# Side-chain choices in a minibinder for Modifier of suppressor tRNAs

The starting design is a 72-residue minibinder that lays two helices against a largely hydrophobic surface of its target, Modifier of suppressor tRNAs. All structures and outcomes here are computed predictions, not laboratory measurements.

Starting design: SKKLQRIVNEIVSALIKFIIKLARKIGEFGRKIMTKLLTKLLGFSENLIENGPPEIVKPMIEAKEIIERNLQ

Target: MTNVDKSHIRYLFSLVDDFLQDIKPKYIGKEVRLTHTRGYYKHIIEDVILRKGELCFKVCNYLEDGTYAGSQMVHDDKIIWMNIE

In silico complex, binder last:
């Protein structure tokens, strides 16, 4: 018989960390489109964080020549996903 | 302790709902992540059903049933 202790709780929270670790490689460096822009910039995901139980993405904007043109934090409902499997 | 058992039950229930909610927003990629994490939660629940204290068995069976429905 295994008693319930704090290690059970730590394991459950580790599953949240596993979730974030699993999604980061699929998103970081990926080009996306945003619902509120018309493609003047190349949008690249540079980070994924969890905020109030929802995914938020740091999206960096680049000109065609690769020049950094700022960044924005966007919720997942503002991102148009492209060929993610 | 009984408080830790209640906390574990609450966290398992909340985590199931959280995984399903977020995974459905991401589409096919989200389905793969949901499957992986719900499978780990299923193993956690099955271990407590088999090896845990008697008071946790019924809540873990309920959690297992919800998880299995979503792993279809």
């Amino acid at each position: 018989m295994t008693n319930v202790d704090k290690s059970h709780i730590r394991y459950l929270f580790s599953l949240v960390d596993d979730f974030l670790q699993d999604i980061k490689p699929k998103y970081i460096g990926k080009e996306v489109r945003l619902t509120h822009t018309r493609g003047y910039y190349k949008h690249i995901i540079e980070d994924v964080i969890l905020r109030k139980g929802e995914l938020c993405f740091k999206v960096c904007n680049y000109l065609e020549d690769g020049t950094y043109a700022g960044s924005q934090m966007v919720h997942d409902d503002k991102i148009i996903w492209m060929n993610i499997e | 302790s009984k408080k830790l058992q209640r906390i574990v039950n609450e966290i398992v229930s909340a985590l199931i709902k959280f995984i399903i909610k977020l995974a459905r927003k991401i589409g096919e990629f989200g389905r793969k992540i949901m499957t992986k994490l719900l499978t780990k939660l299923l193993g956690f629940s099955e271990n407590l059903i088999e090896n845990g204290p008697p008071e946790i068995v019924k809540p873990m069976i309920e959690a297992k049933e919800i998880i299995e429905r979503n792993l279809q």

On the binder's first helix, Ile11, Val12 and Leu15 gather around target Leu12. The second helix runs from binder Phe29, against target Tyr27, to binder Asn51, whose backbone hydrogen-bonds with that of target Thr2. Each variant is built from and compared with the incumbent, the best design so far.

## Lysine 32 to arginine and lysine 40 to isoleucine

On the binder's second helix, Lys32 has no lasting contact, while Lys40 touches target Leu15 and forms a salt bridge with target Asp18. What do these edits do?

Result: Predicted affinity decreases sharply, and no reliable bound arrangement emerges. Lys40 is the likelier cause, since it is the one touching the target.

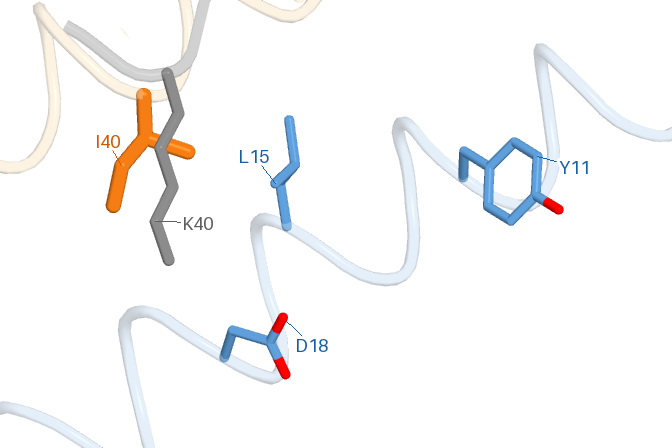
Lysine 40 to isoleucine, with the old side chain gray, the new one orange, and target Tyr11, Leu15 and Asp18 blue. Throughout, dashed lines are the polar contacts of just the one model drawn; the text follows the consensus of the predictions, so the two can differ.

## Lysine 40 to isoleucine

What happens when only binder Lys40, beside target Leu15 and Asp18, changes?

Result: The variant is far less likely to bind, by the model, and cannot be placed with confidence. This edit alone suffices, probably because branched isoleucine lacks lysine's reach and charge.

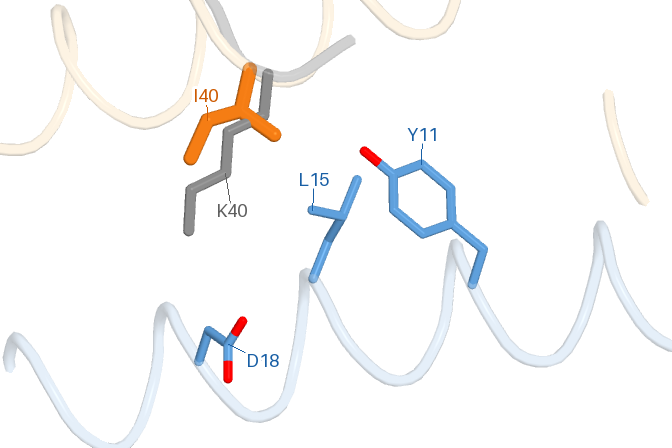
Lysine 40 to isoleucine near target Tyr11, Leu15 and Asp18.

## Phenylalanine 44 to methionine

Binder Phe44, on the second helix, rests against target His8, Tyr11 and Leu12. How does methionine compare?

Result: The modelled interface deteriorates severely, leaving no dependable placement. A flexible chain apparently cannot replace the broad ring.

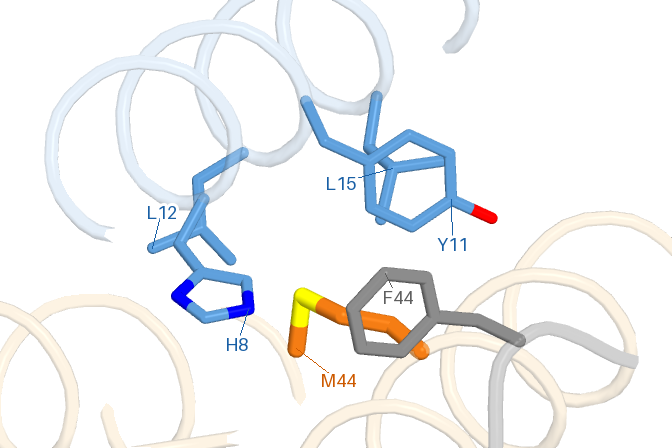
Phenylalanine 44 to methionine near target His8, Tyr11 and Leu12.

## Leucine 4 to glycine and leucine 37 to tyrosine

Binder Leu4, on the first helix, touches target Asp5, and binder Leu37, on the second, touches target Phe19. What follows from changing both?

Result: Predicted affinity increases, and both edits enter the incumbent. Gly4 only grazes the target. Tyr37 meets target Leu15, Asp18, Phe19 and Asp22, hydrogen-bonding to Asp22 and the backbone of Asp18 and Phe19. These bonds may explain the gain, though this variant does not separate the edits.

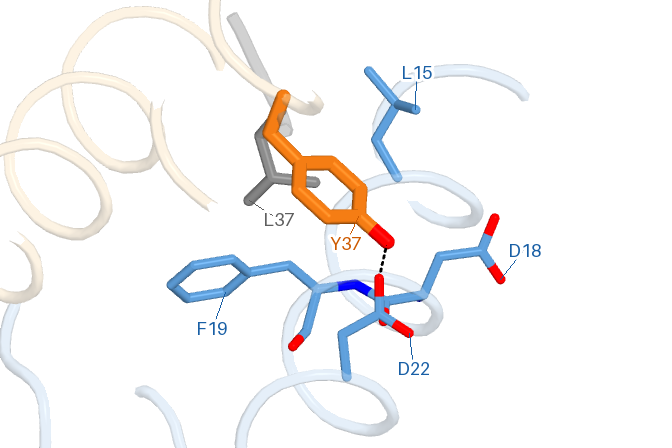
Leucine 37 to tyrosine near target Leu15, Asp18, Phe19 and Asp22.

## Tyrosine 37 to asparagine and asparagine 51 to phenylalanine

Binder Tyr37 bonds around target Asp22, while binder Asn51 pairs with the backbone of target Thr2. How do the replacements fare?

Result: Predicted affinity decreases greatly, and the binder shifts. Asn37 retains only target Phe19, and Phe51 brushes target Met1 and Thr2. Lost hydrogen bonds at either site could be responsible.

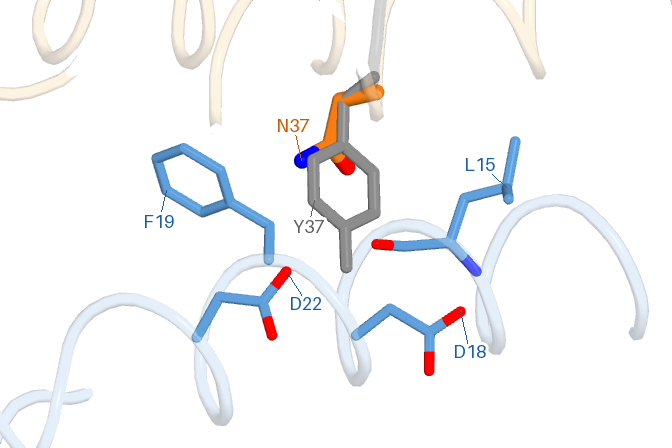
Tyrosine 37 to asparagine near target Asp18, Phe19 and Asp22.

## Isoleucine 11 to methionine and isoleucine 26 to phenylalanine

Binder Ile11 contacts target Leu12 and Phe13, and Ile26, in a binder loop, contacts target Tyr27 and Ile84. Do longer side chains matter?

Result: The modelled interface is about as good as before, so the incumbent stays. Both positions keep their partners and Phe26 adds target Lys26, suggesting some freedom in hydrophobic shape.

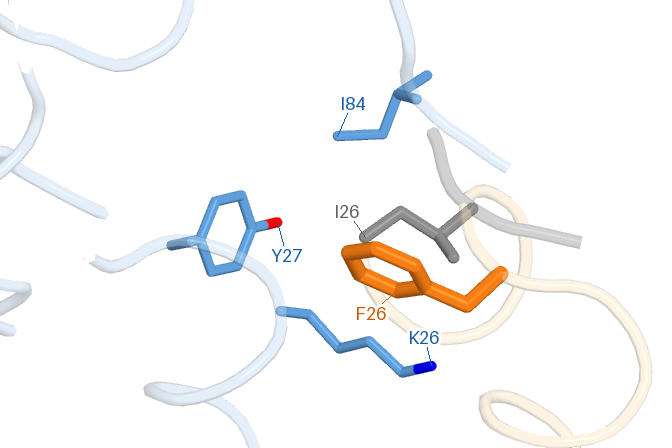
Isoleucine 26 to phenylalanine near target Lys26, Tyr27 and Ile84.

## Phenylalanine 18 to alanine

Binder Phe18, on the first helix, lies against target Leu50, Gly53, Glu54 and Leu55. What does removing its ring do?

Result: By the model, this variant is more likely to bind, and it becomes the incumbent. Ala18 touches target Phe19, while binder Lys17, Ile33 and Ile56 gain contacts. Less bulk may let the binder settle better.

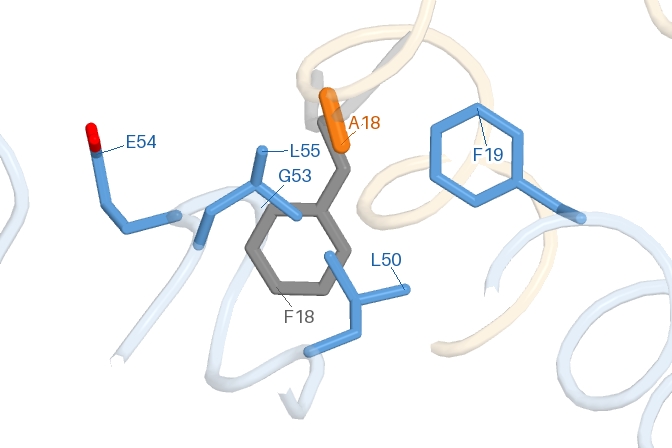
Phenylalanine 18 to alanine near target Phe19, Leu50, Gly53 and Leu55.

## Glycine 4 to leucine

Binder Gly4 skims target Val4 and Ile9. What does restoring leucine change?

Result: Predicted affinity holds steady, and Gly4 stays. Leu4 reaches target Asp5 and Ile9 without evident benefit, which points to Tyr37 as the source of the earlier paired gain.

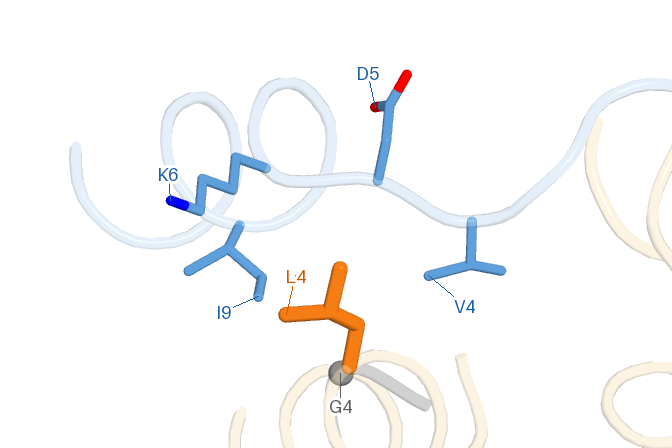
Glycine 4 to leucine near target Val4, Asp5 and Ile9.

## Lysine 25 to arginine and glutamate 28 to lysine

Binder Lys25, ending the first helix, forms a salt bridge with target Asp76, whereas binder Glu28 has no regular partner. How does this pair fare?

Result: The variant is about as likely to bind, by the model, and is not kept. Arg25 preserves the bridge and adds target Trp81, while Lys28 stays unengaged. Either positive residue seems to serve at position 25.

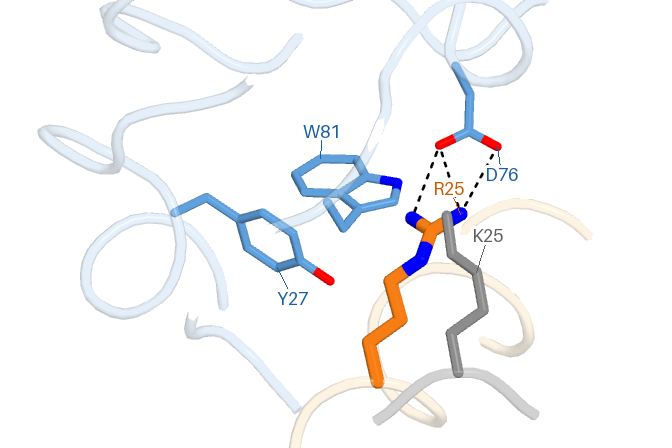
Lysine 25 to arginine near target Tyr27, Asp76 and Trp81.

## Lysine 17 to glutamine

Binder Lys17 touches target Gly53 and pairs its charge with target Glu54. What does a neutral residue do?

Result: Predicted affinity is essentially unchanged, and Lys17 stays. Gln17 loses the salt bridge and hardly reaches target Gly53, so the bridge appears dispensable.

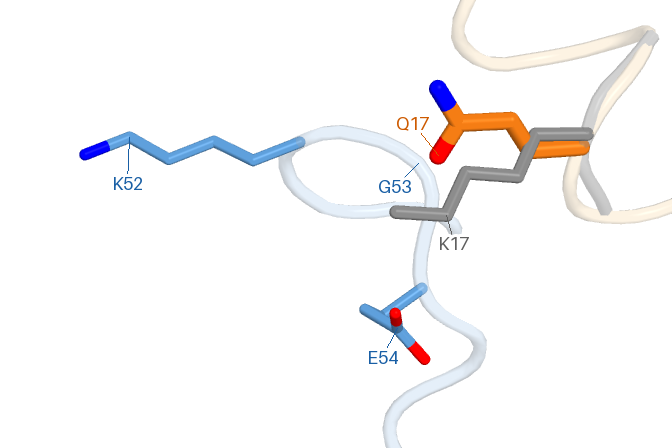
Lysine 17 to glutamine near target Lys52, Gly53 and Glu54.

## Isoleucine 19 to leucine and tyrosine 37 to leucine

Binder Ile19 and Tyr37 both touch target Phe19, with tyrosine also supplying hydrogen bonds. How do two leucines compare?

Result: The modelled interface deteriorates. Both still touch target Phe19, and binder Lys40 regains its bridge to target Asp18. Leu37 makes none of tyrosine's hydrogen bonds, a plausible cause, although Leu19 may contribute.

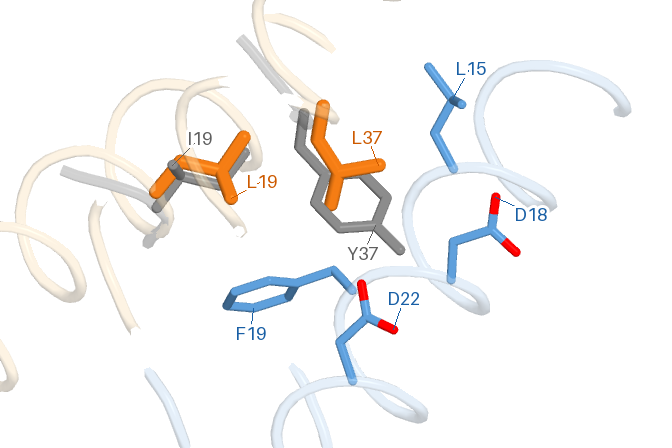
Tyrosine 37 to leucine and isoleucine 19 to leucine near target Asp18, Phe19 and Asp22.

## Alanine 18 to threonine

Binder Ala18 contacts target Phe19. What does a somewhat larger, polar side chain bring?

Result: Predicted affinity stays level, and Ala18 remains. Thr18 adds target Leu50, Leu55 and a hydrogen bond to the Gly53 backbone. Losses elsewhere, including binder Lys21's bridge to target Glu54, may offset these gains.

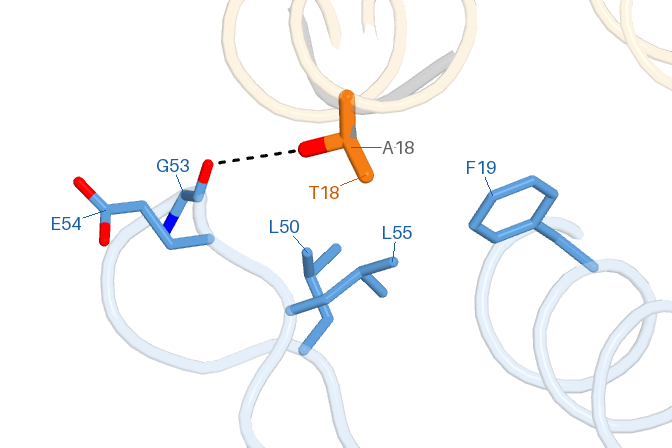
Alanine 18 to threonine near target Phe19, Leu50, Gly53 and Leu55.

## Isoleucine 19 to tyrosine and phenylalanine 44 to isoleucine

Binder Ile19 meets target Phe19, and binder Phe44 covers target His8, Tyr11 and Leu12. What if one gains a ring and the other loses one?

Result: Binding becomes less likely, by the model. Tyr19 keeps its partner, but Ile44 loses target Leu12. Thinner packing at position 44 or crowding at 19 could explain it.

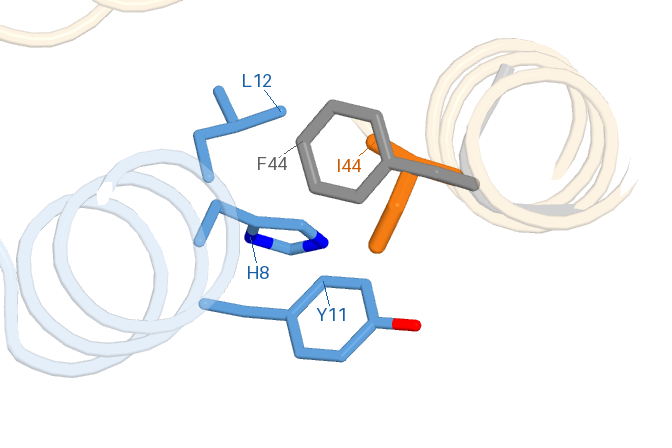
Phenylalanine 44 to isoleucine near target His8, Tyr11 and Leu12.

## Leucine 15 to phenylalanine

Binder Leu15 nestles against target Leu15, Val16 and Phe19. How does a ring fare here?

Result: The modelled interface neither improves nor deteriorates appreciably, so leucine stays. Phe15 touches the same residues, suggesting leucine already covers this patch adequately.

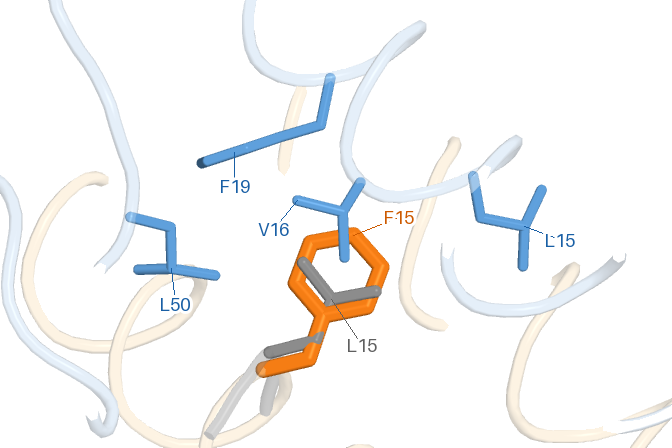
Leucine 15 to phenylalanine near target Leu15, Val16 and Phe19.

## Tyrosine 37 to methionine and phenylalanine 44 to glutamine

Binder Tyr37 engages target Asp18, Phe19 and Asp22, and binder Phe44 engages target His8, Tyr11 and Leu12. What follows from replacing both?

Result: Predicted affinity decreases steeply, and no trustworthy complex emerges. This fits earlier losses involving either ring, though their shares cannot be separated.

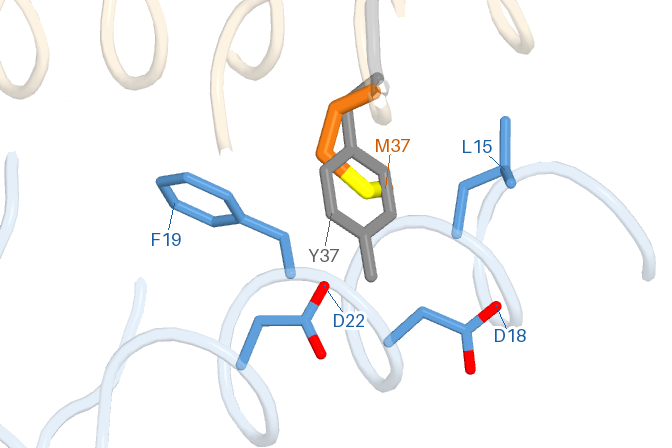
Tyrosine 37 to methionine near target Asp18, Phe19 and Asp22.

## Isoleucine 19 to alanine

Binder Ile19, on the first helix, leans on target Phe19. What does trimming it do?

Result: Predicted affinity increases, and Ala19 joins the incumbent. It scarcely reaches target Phe19, and binder Leu15 loses target Val16, so the contacts do not explain the gain.

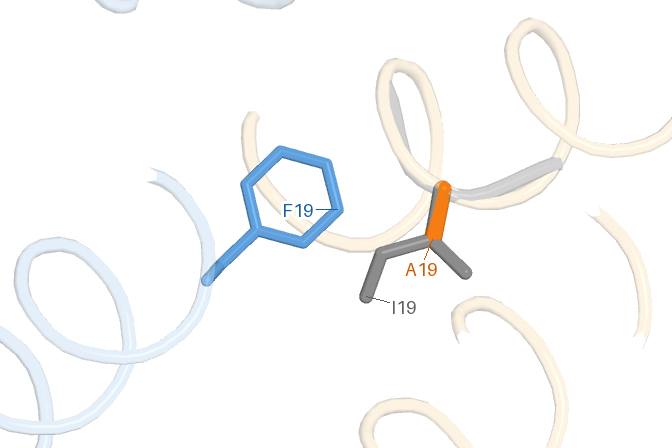
Isoleucine 19 to alanine near target Phe19.

## Alanine 14 to serine

Binder Ala14 sits against Lys52 in a target loop. What does adding a hydroxyl do?

Result: The model finds binding about equally likely, and Ala14 stays. Ser14 adds target Leu50 and a hydrogen bond to the Gly53 backbone, perhaps only repaying the cost of shedding water.

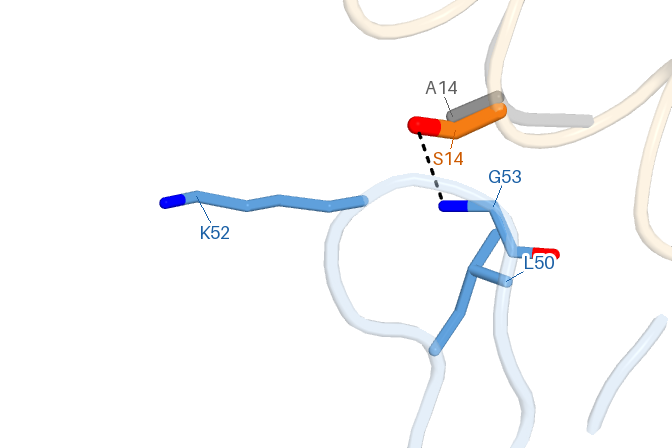
Alanine 14 to serine near target Leu50, Lys52 and Gly53.

## Leucine 48 to glycine

Binder Leu48, late in the second helix, touches target His8. What happens without its side chain?

Result: The modelled interface deteriorates greatly. Gly48 makes no stable contact, and binder Asn51 loses its backbone bond to target Thr2. Glycine probably both removes packing and loosens the helix.

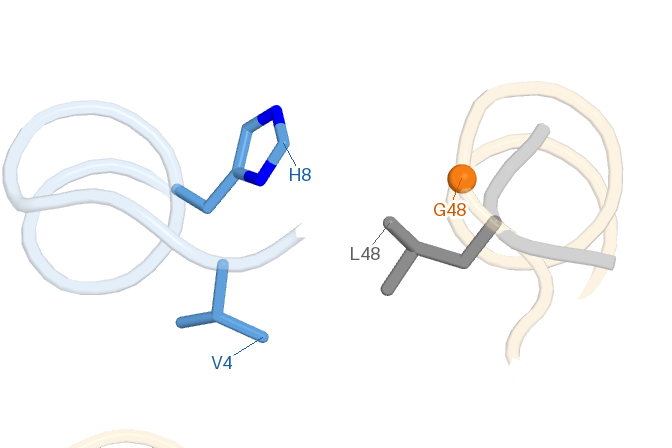
Leucine 48 to glycine near target Val4 and His8.

## What the target wants

The best design carries Gly4, Ala18, Ala19 and Tyr37. By the model, it is far more likely to bind than the start, and its interface is predicted with confidence.

Final design: SKKGQRIVNEIVSALIKAAIKLARKIGEFGRKIMTKYLTKLLGFSENLIENGPPEIVKPMIEAKEIIERNLQ

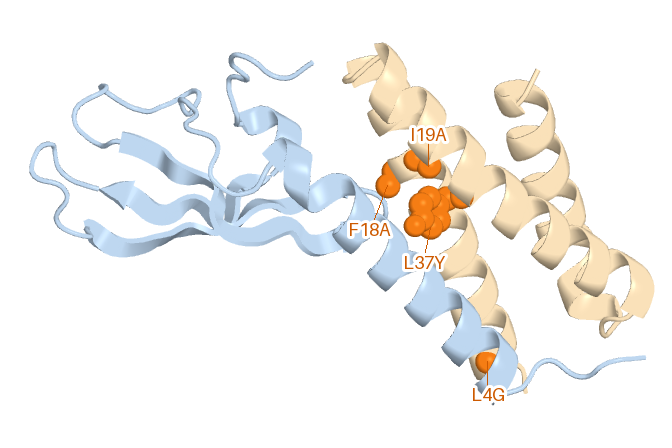
The final complex, with the target pale blue, the binder pale orange and side chains that differ from the start as orange spheres.

The predictions favor a binder anchored by its second helix: a hydrogen-bonding tyrosine at 37 against target Asp18, Phe19 and Asp22, a long, charged lysine at 40 over target Leu15, an aromatic phenylalanine at 44 beside target Tyr11 and Leu12, and a hydrophobic leucine at 48 on target His8.

On the binder's first helix, they favor small residues at 18 and 19, and accept more than one hydrophobic shape at 11 and 15. Binder positions 4, 14, 17, 25, 26 and 28 tolerate the alternatives tried. The predictions argue against a bulky ring at 18, against removing the rings at 37 and 44, and against isoleucine at 40 or glycine at 48.